The target was 3-methylmercaptopropionyl-CoA ligase from Pseudomonadota.

Target sequence: MARQGVPCITQEDLSILDLTGNPVPPDGVTVGELAFRGNVVMKGYLKNPSATDEAFKNGWFLTGDLGVLHPDGYVEIKDRAKDIIISGGENISSLEVEEILYRHPAIREAAVVAAPDEKWGEIPLAVITFKEDMTATEAELTAFCRQHLAGFKVPKRYIFEELPKTSTGKIQKHILRKRAQAIIAGD

Starting minibinder sequence: ELRMSLAGFRLLRDYLLFNDRYDFSDPEDRKKGRVILDALEDLMKEDENYREIYDEIKKEYDQ

Predicted starting complex, target first:
């Protein structure tokens, strides 16, 4: 297997871009947006210029995923931009929190989304289902998360209900984000 | 004039279909998916190799 296969990693067709549309340094730590090289003169542009301009920048299709570029040309995807929770000015990866929650023996499925909060702007809200004949309280889940996460990343709210999914099994987090907003508004 | 290669579109297809977090029921993802499908509609008029990519993405998009 050749690491020289950077073209097989499709460097020509794939990159991580900064806010100005330029590739980030290949240092494995500078975060940018995952993008695929696209055609700025496609007829799709003429059909819907506004949507095309939102999806393409300087010949790149912008995915909404965040990632880093490694020195060997490997592209590592971190999280989706819209799944980042901004709490007290700190960025929280919903994926990082979800990964810790999945380590809990009682949890069958978990999704973490931003919920609005007067003090923090946003807080992590976890939507949880339990394995058959298992359960945990919010206090128990919070204590578990504190053992593995910095305190500001620990979910402040929990909902125990089924997660909405597409017909192909993808969790519909945009629905959960709206639900989180409605729950907070009902407080 | 730059164009995404056929191999690039195959990679984009795989990303769109097999990324668990890319969800065409989300309006933002759906808008981006429509742009990709529109581009493929033009390309496949000139090269049938793009039709298979279009059909696979369209199937997911329509669900």
């Amino acid at each position: 297997m050749a690491r020289q296969g950077v073209p097989c990693i499709t460097q020509e067709d794939l990159s991580i871009l900064d806010l100005t549309g330029n590739p980030v340094p290949p240092d494995g730590v500078t975060v940018g947006e995952l993008a695929f090289r696209g055609n700025v003169v496609m007829k799709g542009y003429l059909k819907n210029p506004s949507a095309t301009d939102e999806a393409f920048k300087n010949g790149w299709f912008l995915t909404g995923d965040l990632g880093v570029l490694h020195p060997d040309g490997y592209v590592e995807i971190k999280d989706r931009a819209k799944d980042i929770i901004i709490s007290g000015g700190e960025n929280i990866s919903s994926l990082e929190v979800e990964e810790i929650l999945y380590r809990h023996p009682a949890i069958r499925e978990a999704a973490v989304v931003a919920a609005p909060d007067e003090k923090w702007g946003e807080i992590p809200l976890a939507v949880i289902t339990f394995k058959e004949d298992m359960t945990a309280t919010e206090a128990e889940l919070t204590a578990f998360c504190r053992q593995h996460l910095a305190g500001f990343k620990v979910p402040k709210r929990y909902i125990f209900e089924e997660l909405p999914k597409t017909s192909t099994g993808k969790i519909q987090k945009h629905i959960l984000r709206k639900r989180a907003q409605a729950i907070i508004a009902g407080d | 004039e730059l164009r995404m290669s056929l191999a690039g579109f195959r990679l984009l297809r795989d990303y769109l279909l097999f990324n668990d977090r890319y969800d065409f029921s989300d309006p933002e993802d759906r808008k981006k998916g429509r742009v990709i499908l529109d581009a493929l509609e033009d390309l496949m008029k000139e090269d049938e190799n793009y039709r298979e990519i279009y059909d696979e993405i369209k199937k997911e998009y329509d669900q």

All structures and binding effects described here were predicted by computer, and none was measured.

Let's talk about Leu12Phe, in the binder's first helix. It was predicted to help binding. Leucine had rested against the target's Phe36 and Phe61, and phenylalanine kept both partners, probably offering them a broader, flatter surface. Elsewhere, binder Arg21 gained a salt bridge to target Asp65, while backbone hydrogen bonds to target Lys170 were lost. This mutant replaced the starting design as the template, the best design so far and the basis for further substitutions.

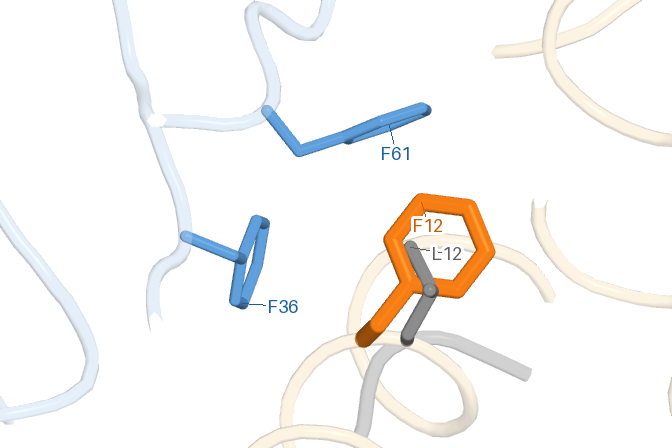
Leu12Phe beside target Phe36 and Phe61, with the old side chain in gray, the new one in orange and target residues in blue. The close-ups each come from a single predicted structure, whose polar contacts are dashed; some don't hold up in repeat predictions, and the text doesn't count them.

I'd call Arg21Ser + Glu28Asp a winner for predicted binding. In the loop after the first helix, Arg21 had reached target Gln4, Asp65, Ile77 and Lys78. Serine hydrogen-bonded to Asp65 and kept the backbone hydrogen bond to target Arg80, now packing against it too. A small, neutral residue may sit more comfortably beside that arginine. Position 28, in the second helix, only grazed target Lys82 before and after. Neither substitution was tested alone, and both entered the template.

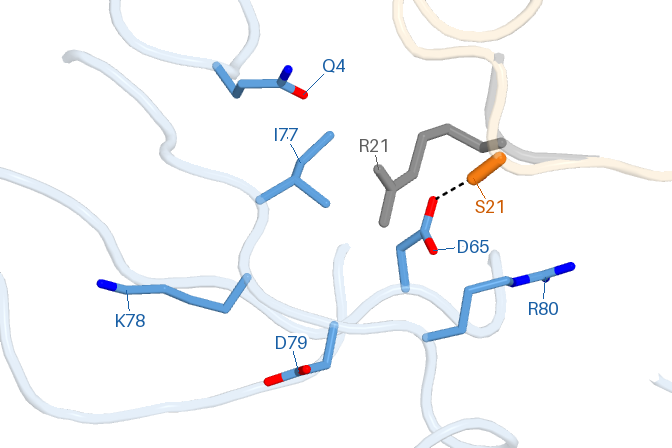
Arg21Ser with target Gln4, Asp65, Ile77, Lys78, Asp79 and Arg80.

The affinity of Asn19Trp + Lys31Pro + Ala39Lys was estimated to be lower than the template's. Tryptophan gave up the loop asparagine's hydrogen bond to target Asp65 and its contact with Ile77. In the second helix, Pro31 still touched target Ala51, and Lys39 reached target Val40 and Val41, but the binder shifted. Proline tends to disrupt a helix, although any of these substitutions could have been responsible.

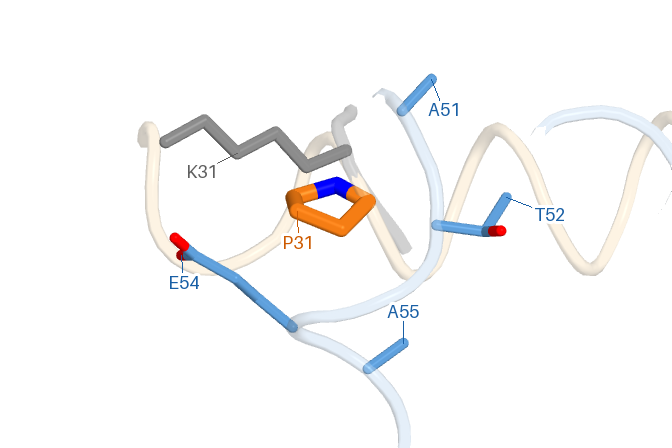
Lys31Pro with target Ala51, Thr52, Glu54 and Ala55.

Gly8Ser + Leu11Met, both in the first helix, made a worse predicted binder than the template. Ser8 added a hydrogen bond to the backbone of target Arg37, and Met11 extended leucine's contact with target Ile9 to Asp13, Leu14 and Phe36. However, binder Met4 lost its packing against target Phe36 and Arg37. The larger side chains may have crowded it out, so new contacts must be weighed against those they displace.

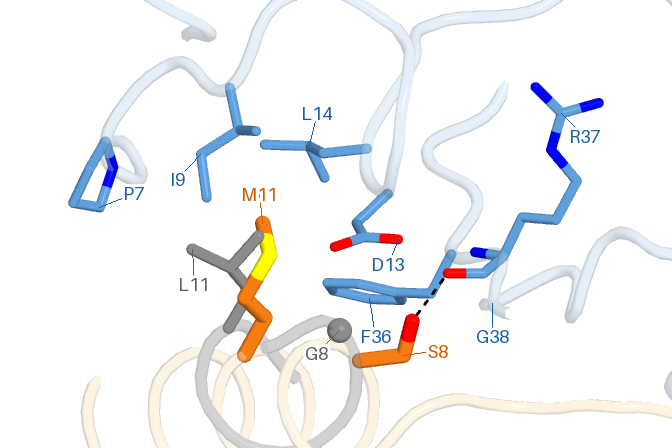
Gly8Ser and Leu11Met with target Ile9, Asp13, Leu14, Phe36 and Arg37.

With Tyr15Thr + Gln63Ser, predicted binding went down sharply. From the first helix, Tyr15 had lain against target Leu34, Phe36, Thr63 and Ile77 and hydrogen-bonded to Asp65. The much shorter threonine reached only Ile77. At the binder's C-terminus, serine also loosened the contact with target Thr168. Losing tyrosine, which supplied both a broad ring and a polar tip, seemed the likelier cause.

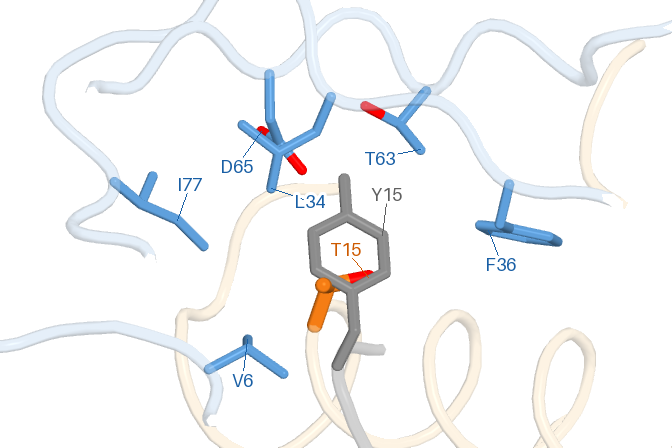
Tyr15Thr with target Leu34, Phe36, Thr63, Asp65 and Ile77.

In the presence of Asp20Tyr, modelled binding appeared greatly diminished. This loop aspartate had held target Lys170 through a salt bridge and a backbone hydrogen bond, whereas tyrosine only brushed Lys170 and Gln4. Binder Asn19 also lost its hydrogen bond to target Asp65. The site apparently suited a compact negative residue better than a bulky neutral one.

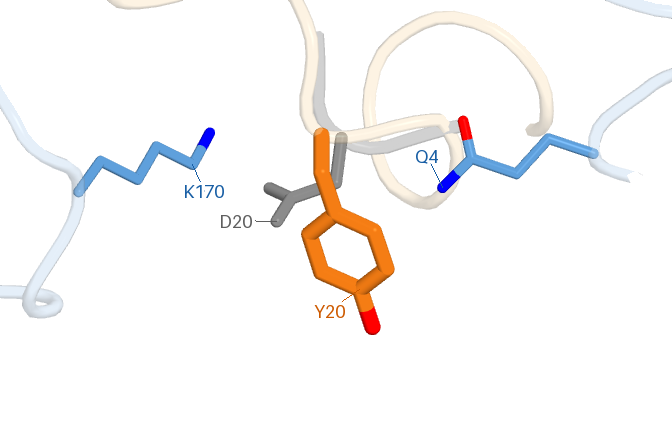
Asp20Tyr with target Gln4 and Lys170.

Now consider Ser21Glu. It was predicted to hurt binding badly. Glutamate still leaned on target Arg80, but it lost serine's hydrogen bonds to Asp65 and the Arg80 backbone, and it brought a negative charge close to target Asp83. Repulsion probably unsettled the loop, since binder Asp20 also lost its salt bridge to target Lys170.

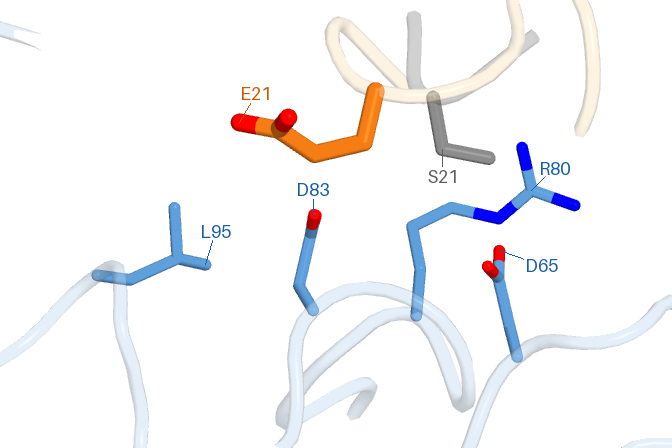
Ser21Glu with target Asp65, Arg80, Asp83 and Leu95.

I'd call Arg3Lys + Ser21Asp a heavy loser for predicted binding. Near the binder's N-terminus, Arg3 had touched target Asn39, while Ser21 had bonded to target Asp65 and Arg80. The mutant could not be placed reliably on the target, so its contacts were unknown. Another acid at position 21 fitted the idea of charge repulsion, but an effect of Lys3 could not be excluded.

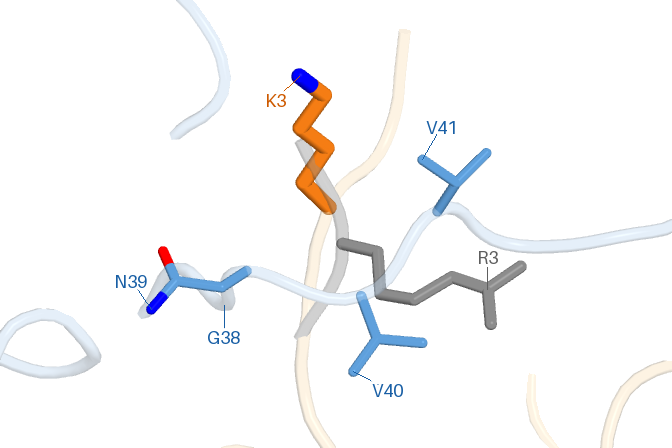
Arg3Lys with target Gly38, Asn39, Val40 and Val41.

For Phe12Trp + Ile36Leu, the estimated affinity was far below the template's. Tryptophan still met target Phe36 and Phe61, but Leu36, in the second helix, lost isoleucine's contact with Phe61. The binder shifted, and its Tyr15 came away from target Phe36 and Thr63. This hydrophobic patch seemed sensitive to shape, and the larger ring may have been too much for it.

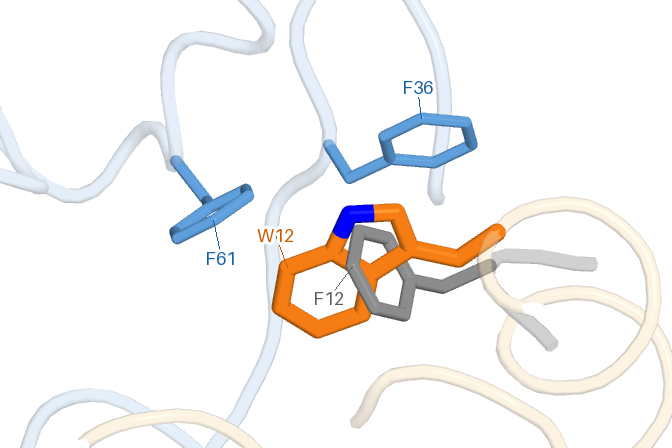
Phe12Trp with target Phe36 and Phe61.

Ser5Met + Phe12Ile gave a much worse predicted binder than the template. In the N-terminal loop, methionine exchanged serine's hydrogen bond to target Asp13 for a contact with Asn39, and binder Met4 left target Phe36 and Arg37. Ile12 retained both phenylalanine partners but had no ring to lay against them. Either the disturbed loop or the smaller side chain at position 12 could have accounted for the drop.

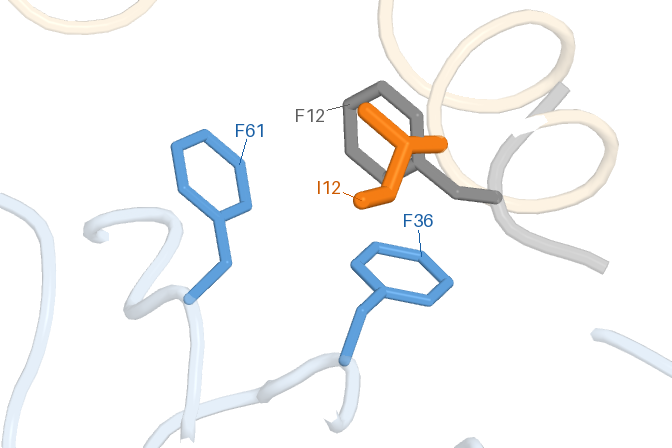
Phe12Ile with target Phe36 and Phe61.

What happened with Asp20Asn + Asp29Val was a steep fall in computed binding. Asn20, although nearly the shape of aspartate, lost the salt bridge and backbone hydrogen bond to target Lys170. Val29, in the second helix, lost salt bridges to target Arg80 and Lys82. Binder Asp28 picked up Lys82, apparently without making up the difference. This positively charged part of the target seemed to need acidic partners.

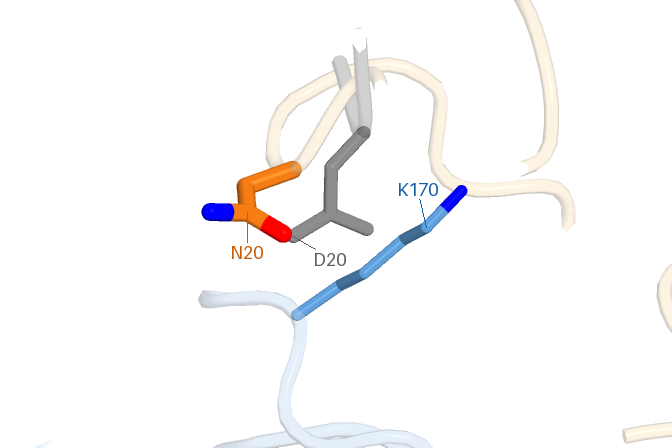
Asp20Asn with target Lys170.

With Asp42Thr, predicted binding appeared essentially unaffected. In the template, this second-helix aspartate had no consistent partner on the target, and threonine only skimmed target Tyr45. Little was lost or gained, and the template kept its aspartate.

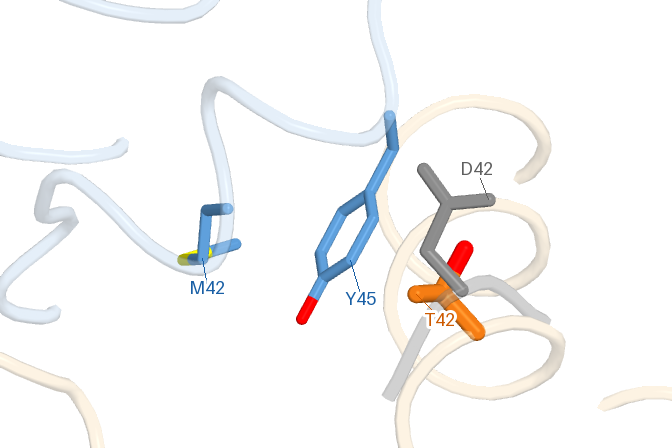
Asp42Thr with target Met42 and Tyr45.

Let's turn to Asp23Tyr + Ile36Trp. It was predicted to hurt binding. Loop position 23 moved from target Lys170 to Phe61 and Thr63, while Trp36 added target Phe36 to the existing contact with Phe61. The binder shifted, its Phe12 lost target Phe61, and its Ser21 lost the hydrogen bond to target Asp65. The new rings probably competed for a surface that was already occupied.

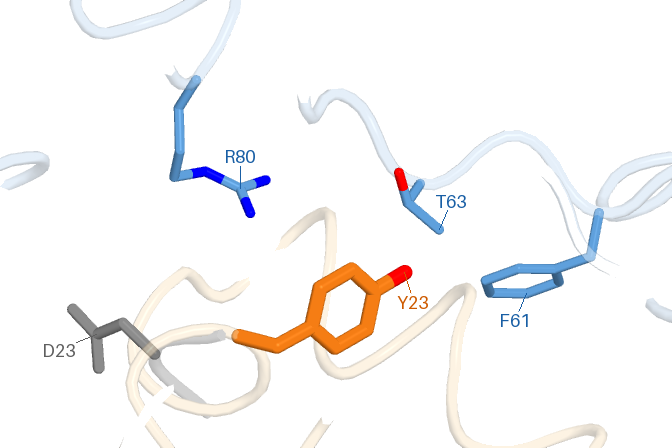
Asp23Tyr with target Phe61, Thr63 and Arg80, with the old binder laid onto the new pose.

I'd count Phe12Ile + Asp26Glu as a big loser for predicted binding. Ile12 again touched target Phe36 and Phe61. In the loop, Glu26 kept aspartate's contacts with target Lys82 and His174 and added a salt bridge to Arg177. Yet binder Tyr15 and Asn19 both lost target Ile77. Both mutants containing Ile12 had fared poorly, which suggested a preference for phenylalanine, though isoleucine was never tested alone.

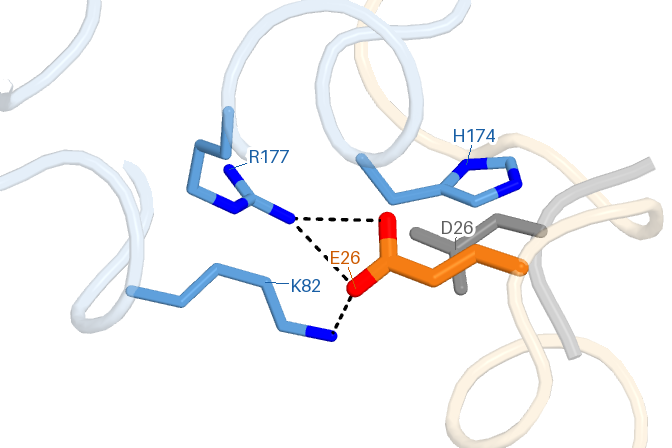
Asp26Glu with target Lys82, His174 and Arg177.

The affinity of Pro27Asn was estimated to be much lower than the template's. Proline had only just reached target His174, asparagine had no lasting contact, and binder Asp23 lost its packing against target Lys170. These small changes hardly explained so large an effect. Proline sat at the start of the second helix, where its rigidity may have helped organize the preceding loop.

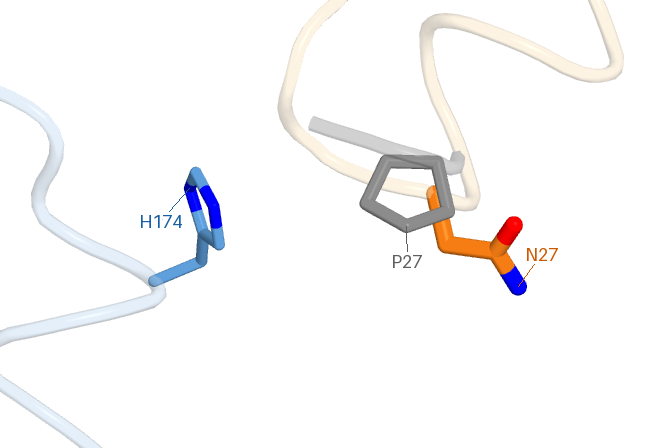
Pro27Asn with target His174.

Phe9Gln + Leu11Met + Asp42Thr made a better predicted binder than the template. Position 9, in the first helix, stayed clear of the target. Met11 packed against target Leu14, where leucine had met Ile9, and Thr42 hydrogen-bonded to target Lys43. Binder Leu2 gained target Glu12, Arg37 and Gly38, although binder Phe12 lost Phe61. Met11 had earlier been part of a losing pair and Thr42 had been neutral alone, so the benefit may have depended on the combination. All three joined the template.

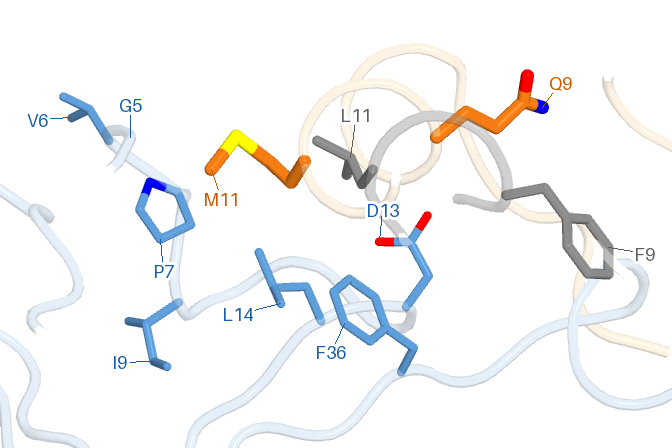
Phe9Gln and Leu11Met with target Val6, Ile9, Asp13, Leu14 and Phe36.

What happened to predicted binding with Asn19Asp was that it plunged. Asparagine had hydrogen-bonded to target Asp65, and the mutant yielded no trustworthy arrangement on the target. Aspartate has almost the same shape, but it would have replaced a hydrogen-bond donor with a negative charge facing another, making repulsion the likely explanation.

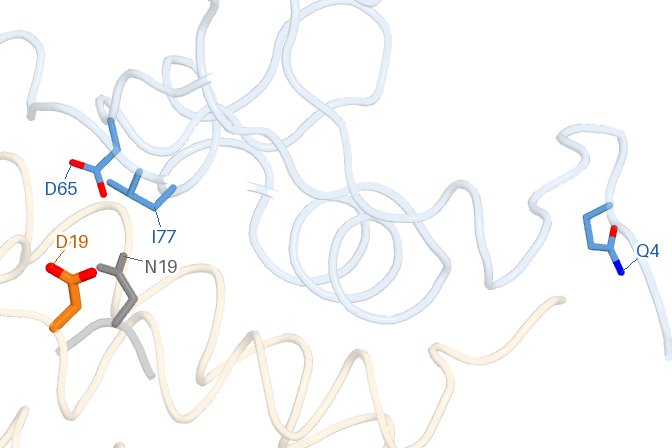
Asn19Asp with target Gln4, Asp65 and Ile77.

In the presence of Phe18Asn + Met44Leu, modelled binding appeared enhanced. Position 18, at the end of the first helix, only grazed target Gln4 with either side chain, and position 44, in the second helix, stayed off the target. Binder Asn19 and Thr42 even lost their hydrogen bonds to target Asp65 and Lys43, so those bonds seemed dispensable. The contacts did not explain the gain, which may have arisen within the binder itself. Both substitutions were kept.

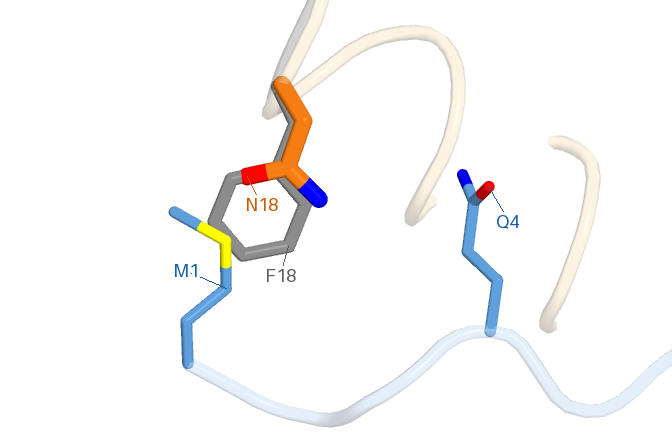
Phe18Asn with target Met1 and Gln4.

That mutant was the best design overall, with a confidently modelled interface and far better predicted binding than the start. It carried Phe9Gln + Leu11Met + Leu12Phe + Phe18Asn + Arg21Ser + Glu28Asp + Asp42Thr + Met44Leu.

Final sequence: ELRMSLAGQRMFRDYLLNNDSYDFSDPDDRKKGRVILDALETLLKEDENYREIYDEIKKEYDQ

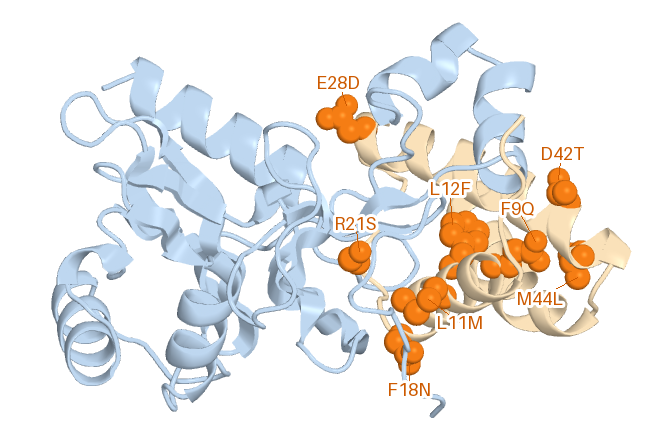
The final complex, with the target in pale blue, the binder in pale orange and side chains that differ from the start as orange spheres.

Taken together, the predictions favored a closely fitted hydrophobic face against target Leu34, Phe36, Val41 and Phe61. The binder supplied it through Phe12 and Tyr15, supported by Met4, Val35 and Ile36, with the tyrosine also hydrogen-bonding to target Asp65. Mutants with tryptophan at binder position 12 or 36, isoleucine at 12 or threonine at 15 all did worse, though always alongside another substitution.

In the binder's central loop, the predictions favored small, neutral polar residues, Asn19 and Ser21, near target Asp65, and acids facing the target's positive charges: Asp20 for Lys170, Asp26 for Lys82 and Asp29 for Arg80. They also favored keeping binder Pro27, despite its minimal contact. The clearest things to avoid were negative charge at binder positions 19 and 21, loss of the acid at position 20, and added bulk that made new contacts at the expense of established ones.